Target, the DUF4325 domain-containing protein from Flavobacteriales: MEINLGDFKNSYSSVFTGRPQGKLARQKLNLDKIDNSSEVIYVIIPDGVSSINPSFFLGLFFDSYKKLKDKFNTKYKFKFLSNNPETINVLQENINDALRNAHNSVNVDFNNLFKL

Starting nanobody, numbered sequentially along its chain: QVQLVESGGGLVQPGGSLRLSCAASGFTFSYYTMNWYRQVPGQGLEWVTSISKFGSTSYADSVKGRFTVSRDNPKSTVSLQMNSLKPEDTGVYYCMAQGMSVELGDHWGQGTQVTVSS

This is the structural model for those sequences.
Amino acid sequence: MEINLGDFKNSYSSVFTGRPQGKLARQKLNLDKIDNSSEVIYVIIPDGVSSINPSFFLGLFFDSYKKLKDKFNTKYKFKFLSNNPETINVLQENINDALRNAHNSVNVDFNNLFKL
Amino acid sequence: QVQLVESGGGLVQPGGSLRLSCAASGFTFSYYTMNWYRQVPGQGLEWVTSISKFGSTSYADSVKGRFTVSRDNPKSTVSLQMNSLKPEDTGVYYCMAQGMSVELGDHWGQGTQVTVSS
Repeated sequence: MEINLGDFKNSYSSVFTGRPQGKLARQKLNLDKIDNSSEVIYVIIPDGVSSINPSFFLGLFFDSYKKLKDKFNTKYKFKFLSNNPETINVLQENINDALRNAHNSVNVDFNNLFKL
Repeated sequence: QVQLVESGGGLVQPGGSLRLSCAASGFTFSYYTMNWYRQVPGQGLEWVTSISKFGSTSYADSVKGRFTVSRDNPKSTVSLQMNSLKPEDTGVYYCMAQGMSVELGDHWGQGTQVTVSS
């Protein structure tokens, strides 16, 4: 099964931004139901995208990561339609950083509790 | 060039221990979930354990409490400590690097033989 994130991008922007936009995309895609299935989901990042904001990614996938944890990258596999290797590297970095954020948020860090 | 090289297999008596190692090169190790699979004689390929790129571990029910997976990102290695080995654990053990994207891909090692026999 494939999901194309191009459906949720502003046509005047090369950037996915905003946690509300990510949450809206999650609702429209019905990812809560999809997360209960055994299907592997290919997430298509269309050509012309230069970055993915962590807030958009977390709005879309945080609840999936919270449920799936280790199995997230088995369930969701990304595919980049860009022909530019440097753009692909940046997008992969954006996603890895957002996943690190999700991991840290799910695994409550006692150091964060003492930074107040 | 991408490489995964397993080592540490061998012959051991039931109840014994082995430590497998997998050395990775040619890719950004910290972007990958690392897996151990095994090919048991007369059975298909079986998932044994995973360690995520952030260190979270999971185990097949058949090995929980006996096997421990770990990774060393600076050294680009993943290890499998196997204790209380049983004849059923006999097989070829494969290290597998699982990428989050089609472009990163998945990578497999050549395997190392583990034989548990009295």

Every structure and outcome below is computed rather than measured, so experiments might show different effects on binding.

## Variant 1: T57Y/E103D

The starting nanobody is the first baseline. What happens when CDR2 gains a large aromatic at position 57 and CDR3 trades glutamate for the shorter aspartate at 103?

This variant is predicted to impair binding severely. In the baseline, the binder's Thr57 only grazes the target's Asp70. Glu103 does more, touching Lys79, Phe80 and Ile88 while its side chain hydrogen-bonds to the backbone of Phe80. The model finds no reliable placement for the variant, so its new contacts cannot be read. Aspartate keeps the charge but may be too short to do glutamate's job, though Tyr57 could also be to blame. The baseline stays.

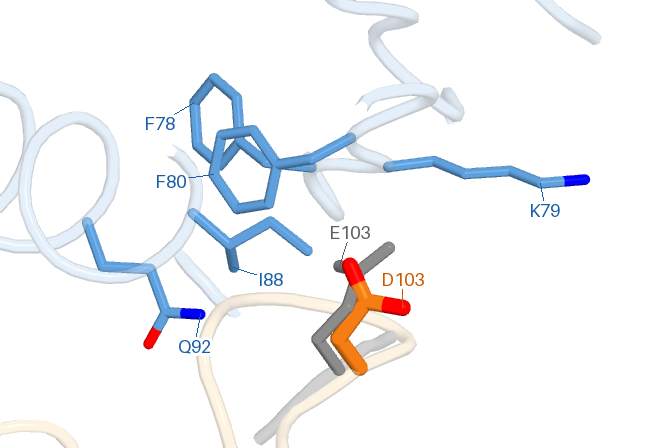
Close-up of E103D, with the old side chain gray, the new one orange and the target's Phe78, Lys79, Phe80, Ile88 and Gln92 blue. Here and below, any dashes link polar atoms that lie close in one sampled model; the discussion ignores those that don't recur across predictions.

## Variant 2: F54Y/S101L

Can CDR2 accept a hydroxyl on its aromatic ring at 54 while CDR3 takes a bulky leucine in place of Ser101?

Predicted affinity falls sharply. Phe54 of the baseline lies against the target's Leu99, Arg100 and His103, and Ser101 sits on Phe78 and Phe80. Neither new residue can be placed with confidence. Leucine is much larger than serine and may not fit in the same space, but the pair was tested together and the blame cannot be divided. The baseline is unchanged.

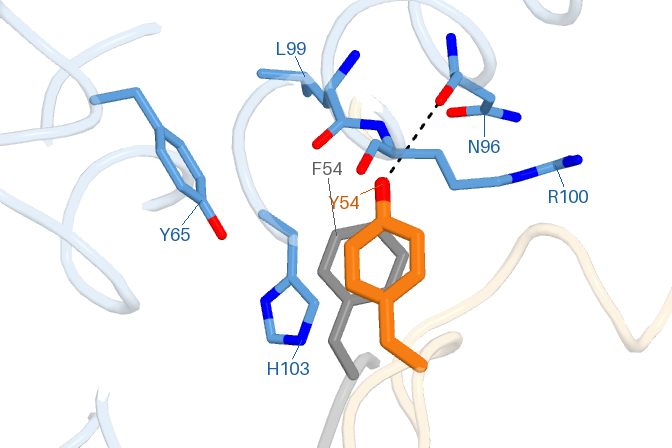
Close-up of F54Y, with the target's Tyr65, Asn96, Leu99, Arg100 and His103.

## Variant 3: T33S/M100F

Position 100 is near the middle of CDR3, and position 33 is in CDR1. How does swapping methionine for phenylalanine at 100, alongside a small trim from threonine to serine at 33, affect the design?

It is predicted to improve binding. Met100 touches Gln92, Ile95 and Asn96; Phe100 keeps all three and adds Asn73 and Leu99. The backbone pairing between residue 100 and the target's Phe78 survives. Ser56 gains a hydrogen bond to Asp70, while Gln98 loses its hydrogen bonds to Thr74 and the backbone of Asn73. The broad, nonpolar ring probably suits this surface, whereas residue 33 has no steady contact before or after. Both substitutions carry forward into the new baseline.

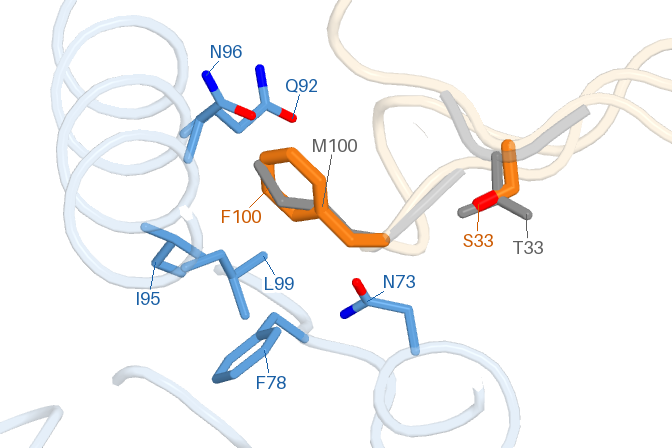
Close-up of M100F and T33S, with the target's Asn73, Phe78, Gln92, Ile95, Asn96 and Leu99.

## Variant 4: S52G/S56N

Two CDR2 serines lie near each other in the fold. What if one loses its side chain and the other becomes a larger amide?

Predicted binding is essentially unchanged. In the baseline, Ser52 and Ser56 each touch the target's Asp70 and hydrogen-bond to it. Gly52 makes no steady contact, and Asn56 still touches Asp70 but without the hydrogen bond. These small polar contacts therefore seem to add little in the model. With no gain, the baseline keeps both serines.

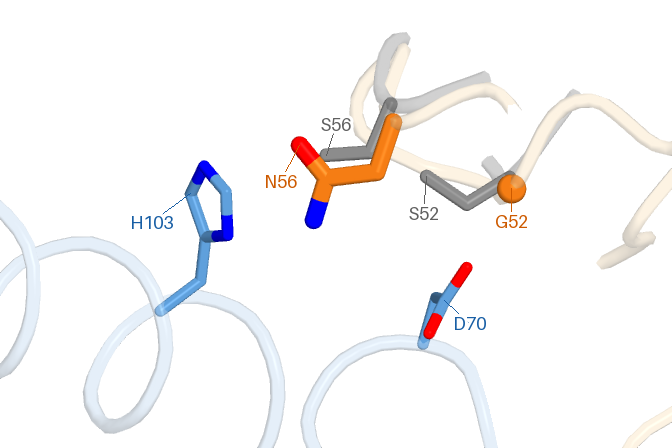
Close-up of S56N and S52G, with the target's Asp70 and His103.

## Variant 5: Y31H/F100L

Does CDR3 need an aromatic ring at 100, or will leucine do, when CDR1 also exchanges Tyr31 for histidine?

Computed binding goes down by a large margin. Tyr31 rests on the target's Asn96, but His31 merely grazes Glu93. Leu100 retains the backbone pairing with Phe78 and the contacts with Ile95 and Asn96, yet gives up Asn73, Gln92 and Leu99. Elsewhere, Gln98 regains a hydrogen bond to the backbone of Asn73, Ser56 loses its bond to Asp70, and Val102 leaves Lys77. Leucine has no ring and probably covers less of the surface, though the histidine may share responsibility. The baseline stands.

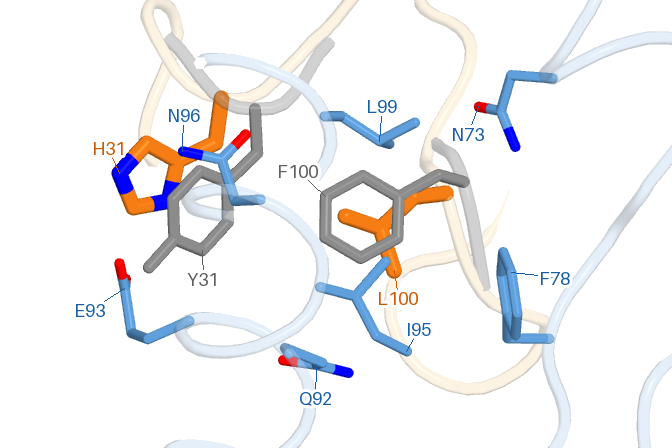
Close-up of F100L and Y31H, with the target's Asn73, Phe78, Gln92, Glu93, Ile95, Asn96 and Leu99.

## Variant 6: S52K/F100Y

Suppose the ring at 100 stays but gains a hydroxyl, and CDR2 offers a positive lysine at 52, near the target's negative Asp70. Is that an advantage?

The variant is expected to reduce affinity greatly. Ser52 hydrogen-bonds to Asp70 in the baseline, and Phe100 covers Asn73, Gln92, Ile95, Asn96 and Leu99. No dependable pose emerges for the variant, so a Lys52–Asp70 attraction cannot be confirmed. Tyrosine's polar hydroxyl may be unwelcome beside Ile95 and Leu99, but the lysine is an equally open suspect. Neither substitution is kept.

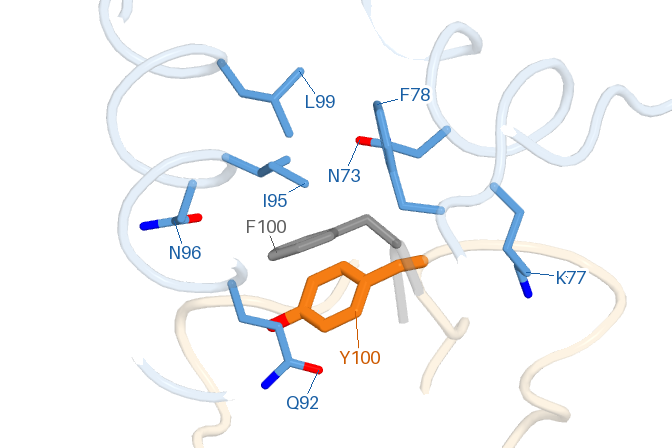
Close-up of F100Y, laid onto the earlier design's pose, with the target's Asn73, Lys77, Phe78, Gln92, Ile95, Asn96 and Leu99.

## Variant 7: F54L/S101I

What if the CDR2 ring at 54 becomes leucine and the CDR3 serine at 101 becomes isoleucine?

Predicted binding is much reduced. The baseline's Phe54 covers Leu99, Arg100 and His103, while Ser101 touches Phe78 and Phe80 and hydrogen-bonds to Gln92. The model cannot settle the variant on the target. Isoleucine's side chain is bulkier and cannot form a hydrogen bond, which may hurt at 101; the lost ring at 54 may matter too. The baseline remains as it was.

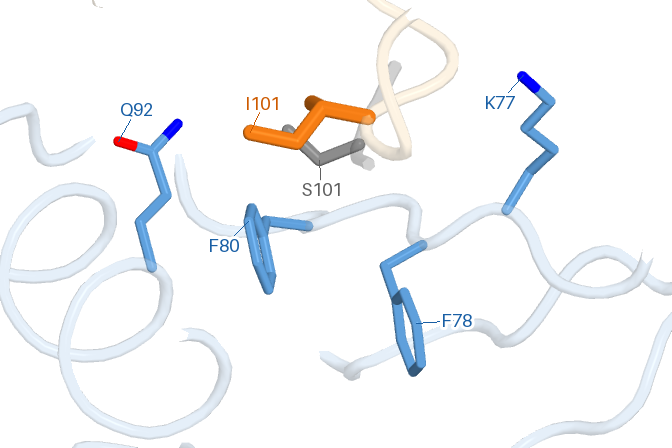
Close-up of S101I, with the target's Lys77, Phe78, Phe80 and Gln92.

## Variant 8: S30V/F100S

Here CDR1 becomes more greasy at 30, while CDR3 shrinks to a serine at 100. Can the first change offset the second?

The pair is predicted to impair binding badly. Ser30 only skims the target's Asn96, whereas Phe100 makes the wide contact already described. The variant has no trustworthy placement. Serine is small and polar, so it probably cannot replace the ring, although S30V was never tested alone. Phe100 stays in the baseline.

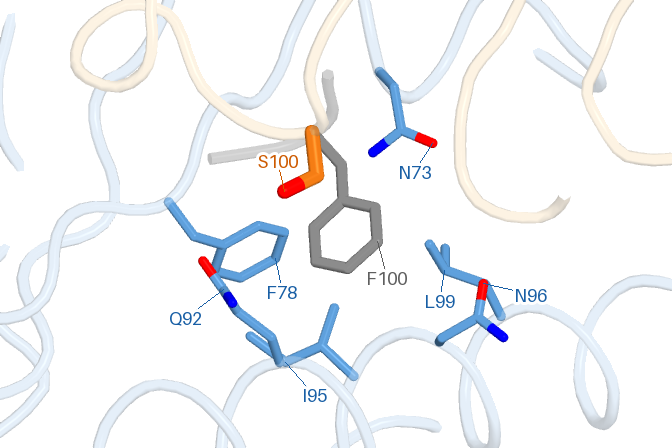
Close-up of F100S, laid onto the earlier design's pose, with the target's Asn73, Phe78, Gln92, Ile95, Asn96 and Leu99.

## Variant 9: V102P/L104P

How does CDR3 respond to two prolines, at 102 and 104?

Computed affinity drops steeply. Val102 pairs with the target's Phe78 backbone to backbone and touches Tyr42, Lys77 and Lys79; Leu104 rests on Gln92. With the prolines, no pose is reliable. Proline is rigid and has no backbone N–H for hydrogen bonding, so it probably suits this paired stretch poorly. Which proline does more harm is unknown, and the baseline is retained.

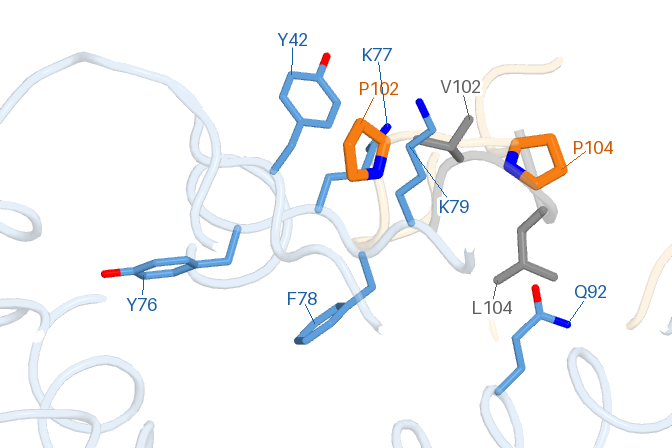
Close-up of V102P and L104P, laid onto the earlier design's pose, with the target's Tyr42, Tyr76, Lys77, Phe78, Lys79 and Gln92.

## Variant 10: F100D/S101N

Would more polar CDR3 side chains, aspartate at 100 and asparagine at 101, suit the target?

Predicted affinity falls a long way. The baseline has Phe100 against Ile95 and Leu99, among others, and Ser101 against Phe78 and Phe80 with a hydrogen bond to Gln92. The variant's position is too uncertain to show replacements. A negative charge is likely a poor match for the nonpolar contacts at 100, but Asn101 may contribute. Neither edit carries forward.

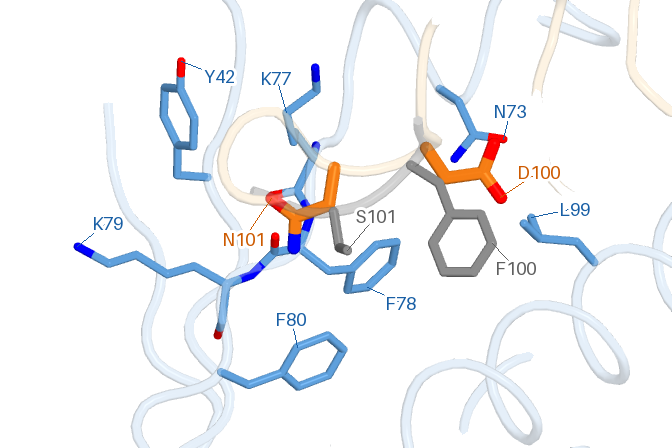
Close-up of F100D and S101N, laid onto the earlier design's pose, with the target's Tyr42, Asn73, Lys77, Phe78, Lys79, Phe80 and Leu99.

## Variant 11: S52G/K53M

S52G returns, now beside a CDR2 change from charged lysine to nonpolar methionine at 53. What does the new partner bring?

The variant is expected to enhance affinity. Ser52 again gives up its contact and hydrogen bond with Asp70. Lys53's hydrogen bond to Asn96 disappears, and Met53 lies against Leu99 instead; Phe100 also loses touch with Asn73. A nonpolar side chain probably suits Leu99 better than a charged one, though the gain belongs to the pair. Gly52 and Met53 join the baseline.

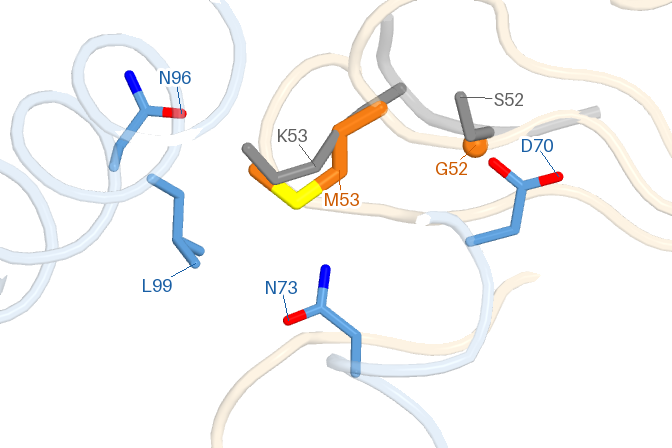
Close-up of K53M and S52G, with the target's Asp70, Asn73, Asn96 and Leu99.

## Variant 12: Y31H/L104A

Histidine appears at 31 once more, this time with Leu104 in CDR3 cut back to alanine. Does the changed company matter?

Binding is predicted to be far weaker. Tyr31 touches Gln92 and Asn96; His31 touches Glu93 and Asn96 and gains a hydrogen bond to Glu93. Leu104's contact with Gln92 shrinks to a graze as Ala104. The smaller alanine probably covers too little, and the new hydrogen bond does not make up the difference. The baseline keeps Tyr31 and Leu104.

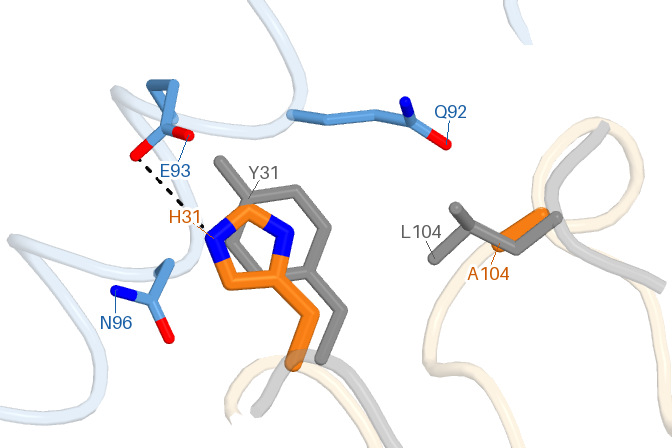
Close-up of Y31H and L104A, with the target's Gln92, Glu93 and Asn96.

## Variant 13: Q98A/E103Q

What if CDR3 loses a long polar side chain at 98 and a negative charge, but not length, at 103?

Computed binding goes up. Gln98 had only grazed Thr74 and Lys77; Ala98 touches Asn73 and hydrogen-bonds to it through its own backbone. Gln103 leaves Lys79 but keeps Phe80, Ile88 and the hydrogen bond to Phe80's backbone, perhaps because it matches glutamate in length. Ser33, Trp47 and Ser50 gain contacts with Asn73, Lys71 and Asp70 respectively, while Ser56 loses its hydrogen bond to Asp70. The credit is shared, and both substitutions enter the baseline.

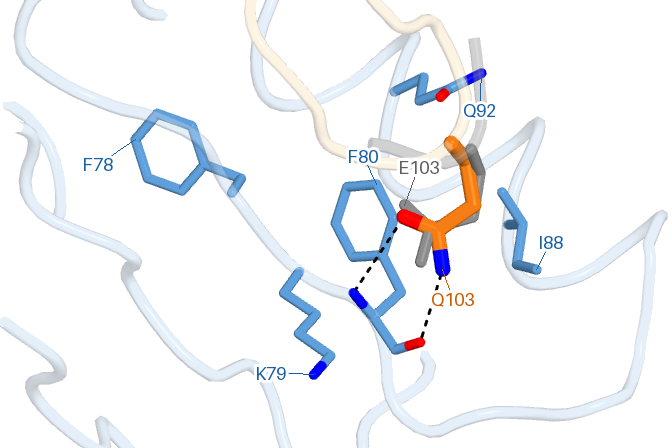
Close-up of E103Q, with the target's Phe78, Lys79, Phe80, Ile88 and Gln92.

## Variant 14: S58A/D106G

Which matters to the design: a CDR2 hydroxyl at 58, a CDR3 carboxylate at 106, both, or neither?

Removing both is predicted to impair binding, clearly but not drastically. Ser58's hydrogen bond to Asp70 and Asp106's salt bridge with Lys77 both vanish. Ser56 recovers a hydrogen bond to Asp70, but Ser33, Trp47 and Ser50 lose their recent contacts. Losing the charge opposite Lys77 is a likely cost; the share due to Ser58 is unresolved. The baseline holds.

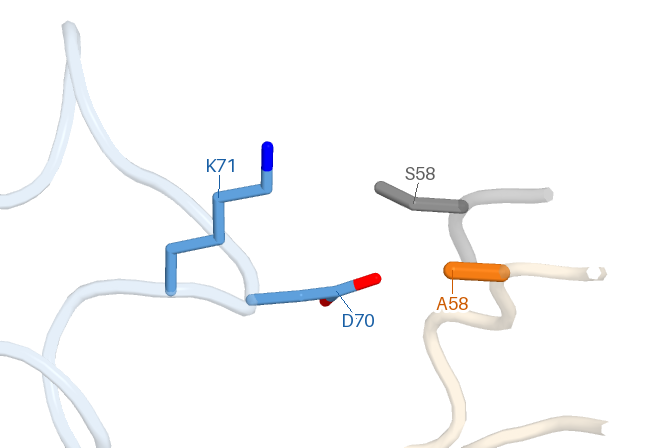
Close-up of S58A, with the target's Asp70 and Lys71.

## Variant 15: T57K/G99D

Can CDR2 use a lysine at 57 while CDR3 takes aspartate at 99, where there was no side chain?

Predicted binding is greatly reduced. Yet Lys57 still grazes Asp70, as Thr57 did, and Asp99 keeps the backbone hydrogen bond to Lys77. Phe100 gains contacts with Asn73 and Phe78, and Ser101 with Gln92, while Tyr31, Ser33 and Met53 lose theirs with Asn96, Asn73 and Leu99. These mixed changes do not fully explain so large a drop. The baseline is kept.

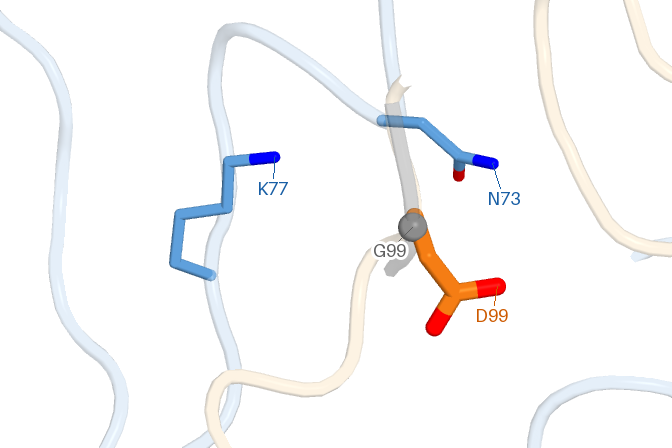
Close-up of G99D, with the target's Asn73 and Lys77.

## Variant 16: F54Y/L104T

Tyrosine gets a second chance at 54, now with threonine replacing Leu104. Does it fare differently?

The variant is expected to reduce affinity, by a plain margin rather than a large one. Tyr54 keeps Phe54's contacts with Leu99, Arg100 and His103 and the backbone hydrogen bond to His103, and adds a hydrogen bond to Asn96. Thr104 only skims Gln92. The visible loss is thus at 104, where threonine is smaller than leucine, though a cost from Tyr54 cannot be excluded. The baseline does not change.

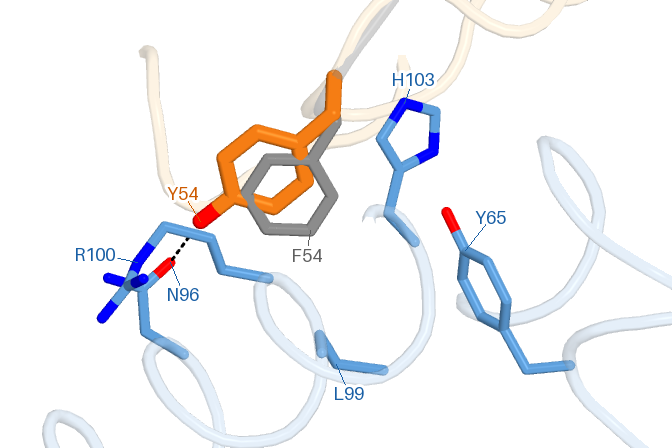
Close-up of F54Y, with the target's Tyr65, Asn96, Leu99, Arg100 and His103.

## Variant 17: F54N/S58N

What if two CDR2 positions, 54 and 58, both become asparagine?

Predicted affinity falls heavily. Asn54 keeps the backbone hydrogen bond to His103 and touches that residue, but loses Leu99 and Arg100. Asn58 grazes Asp70 and Lys71 without Ser58's hydrogen bond. Ser33 and Ala98 also lose their contact and backbone hydrogen bond, respectively, with Asn73. Small, polar asparagine probably cannot replace the ring at 54, but S58N may add to the damage.

The best design is therefore the last baseline, carrying T33S/S52G/K53M/Q98A/M100F/E103Q. It is predicted to bind far better than the starting nanobody.

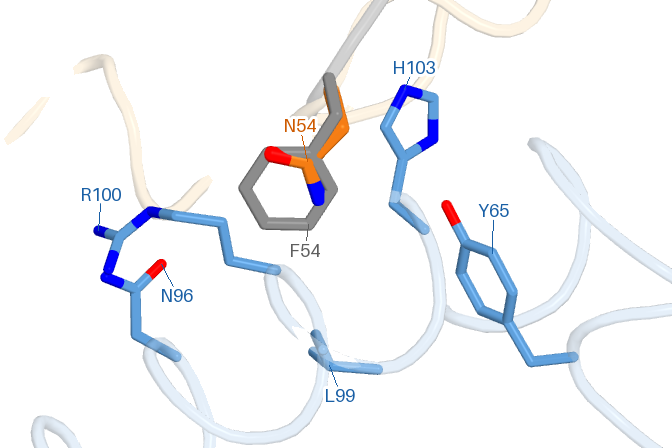
Close-up of F54N, with the target's Tyr65, Asn96, Leu99, Arg100 and His103.

Final nanobody: QVQLVESGGGLVQPGGSLRLSCAASGFTFSYYSMNWYRQVPGQGLEWVTSIGMFGSTSYADSVKGRFTVSRDNPKSTVSLQMNSLKPEDTGVYYCMAAGFSVQLGDHWGQGTQVTVSS

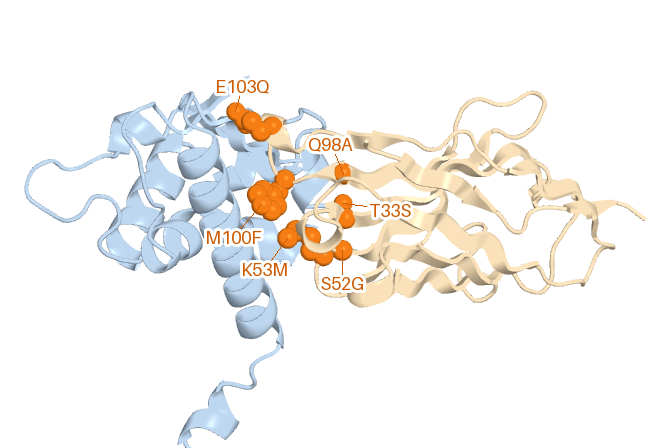
The whole final complex, with the target pale blue, the binder pale orange and the side chains that differ from the start shown as orange spheres.

## What this target wants from a binder

The predictions favor a broad nonpolar ring at 100, set against Gln92, Ile95, Asn96 and Leu99. Leucine, tyrosine, serine and aspartate there all appear in much weaker variants, each with a partner edit. Phenylalanine is also favored at 54, over Leu99, Arg100 and His103; tyrosine can keep those contacts, but neither variant carrying it improves.

Along Phe78 and Phe80, the predictions favor keeping the backbone pairing of 100 and 102, a small serine at 101, and a side chain of glutamine's length at 103. Leucine at 104 and tyrosine at 31 look worth retaining, as does Asp106 opposite Lys77. Methionine at 53 seems to suit Leu99, while 52 tolerates glycine.

The things to avoid are prolines in the paired stretch of CDR3, bulk at 101, and charge or lost ring area at 100. Because the edits came in pairs, each of these lessons remains a computed tendency, and positions 57, 58 and 99 are still unresolved.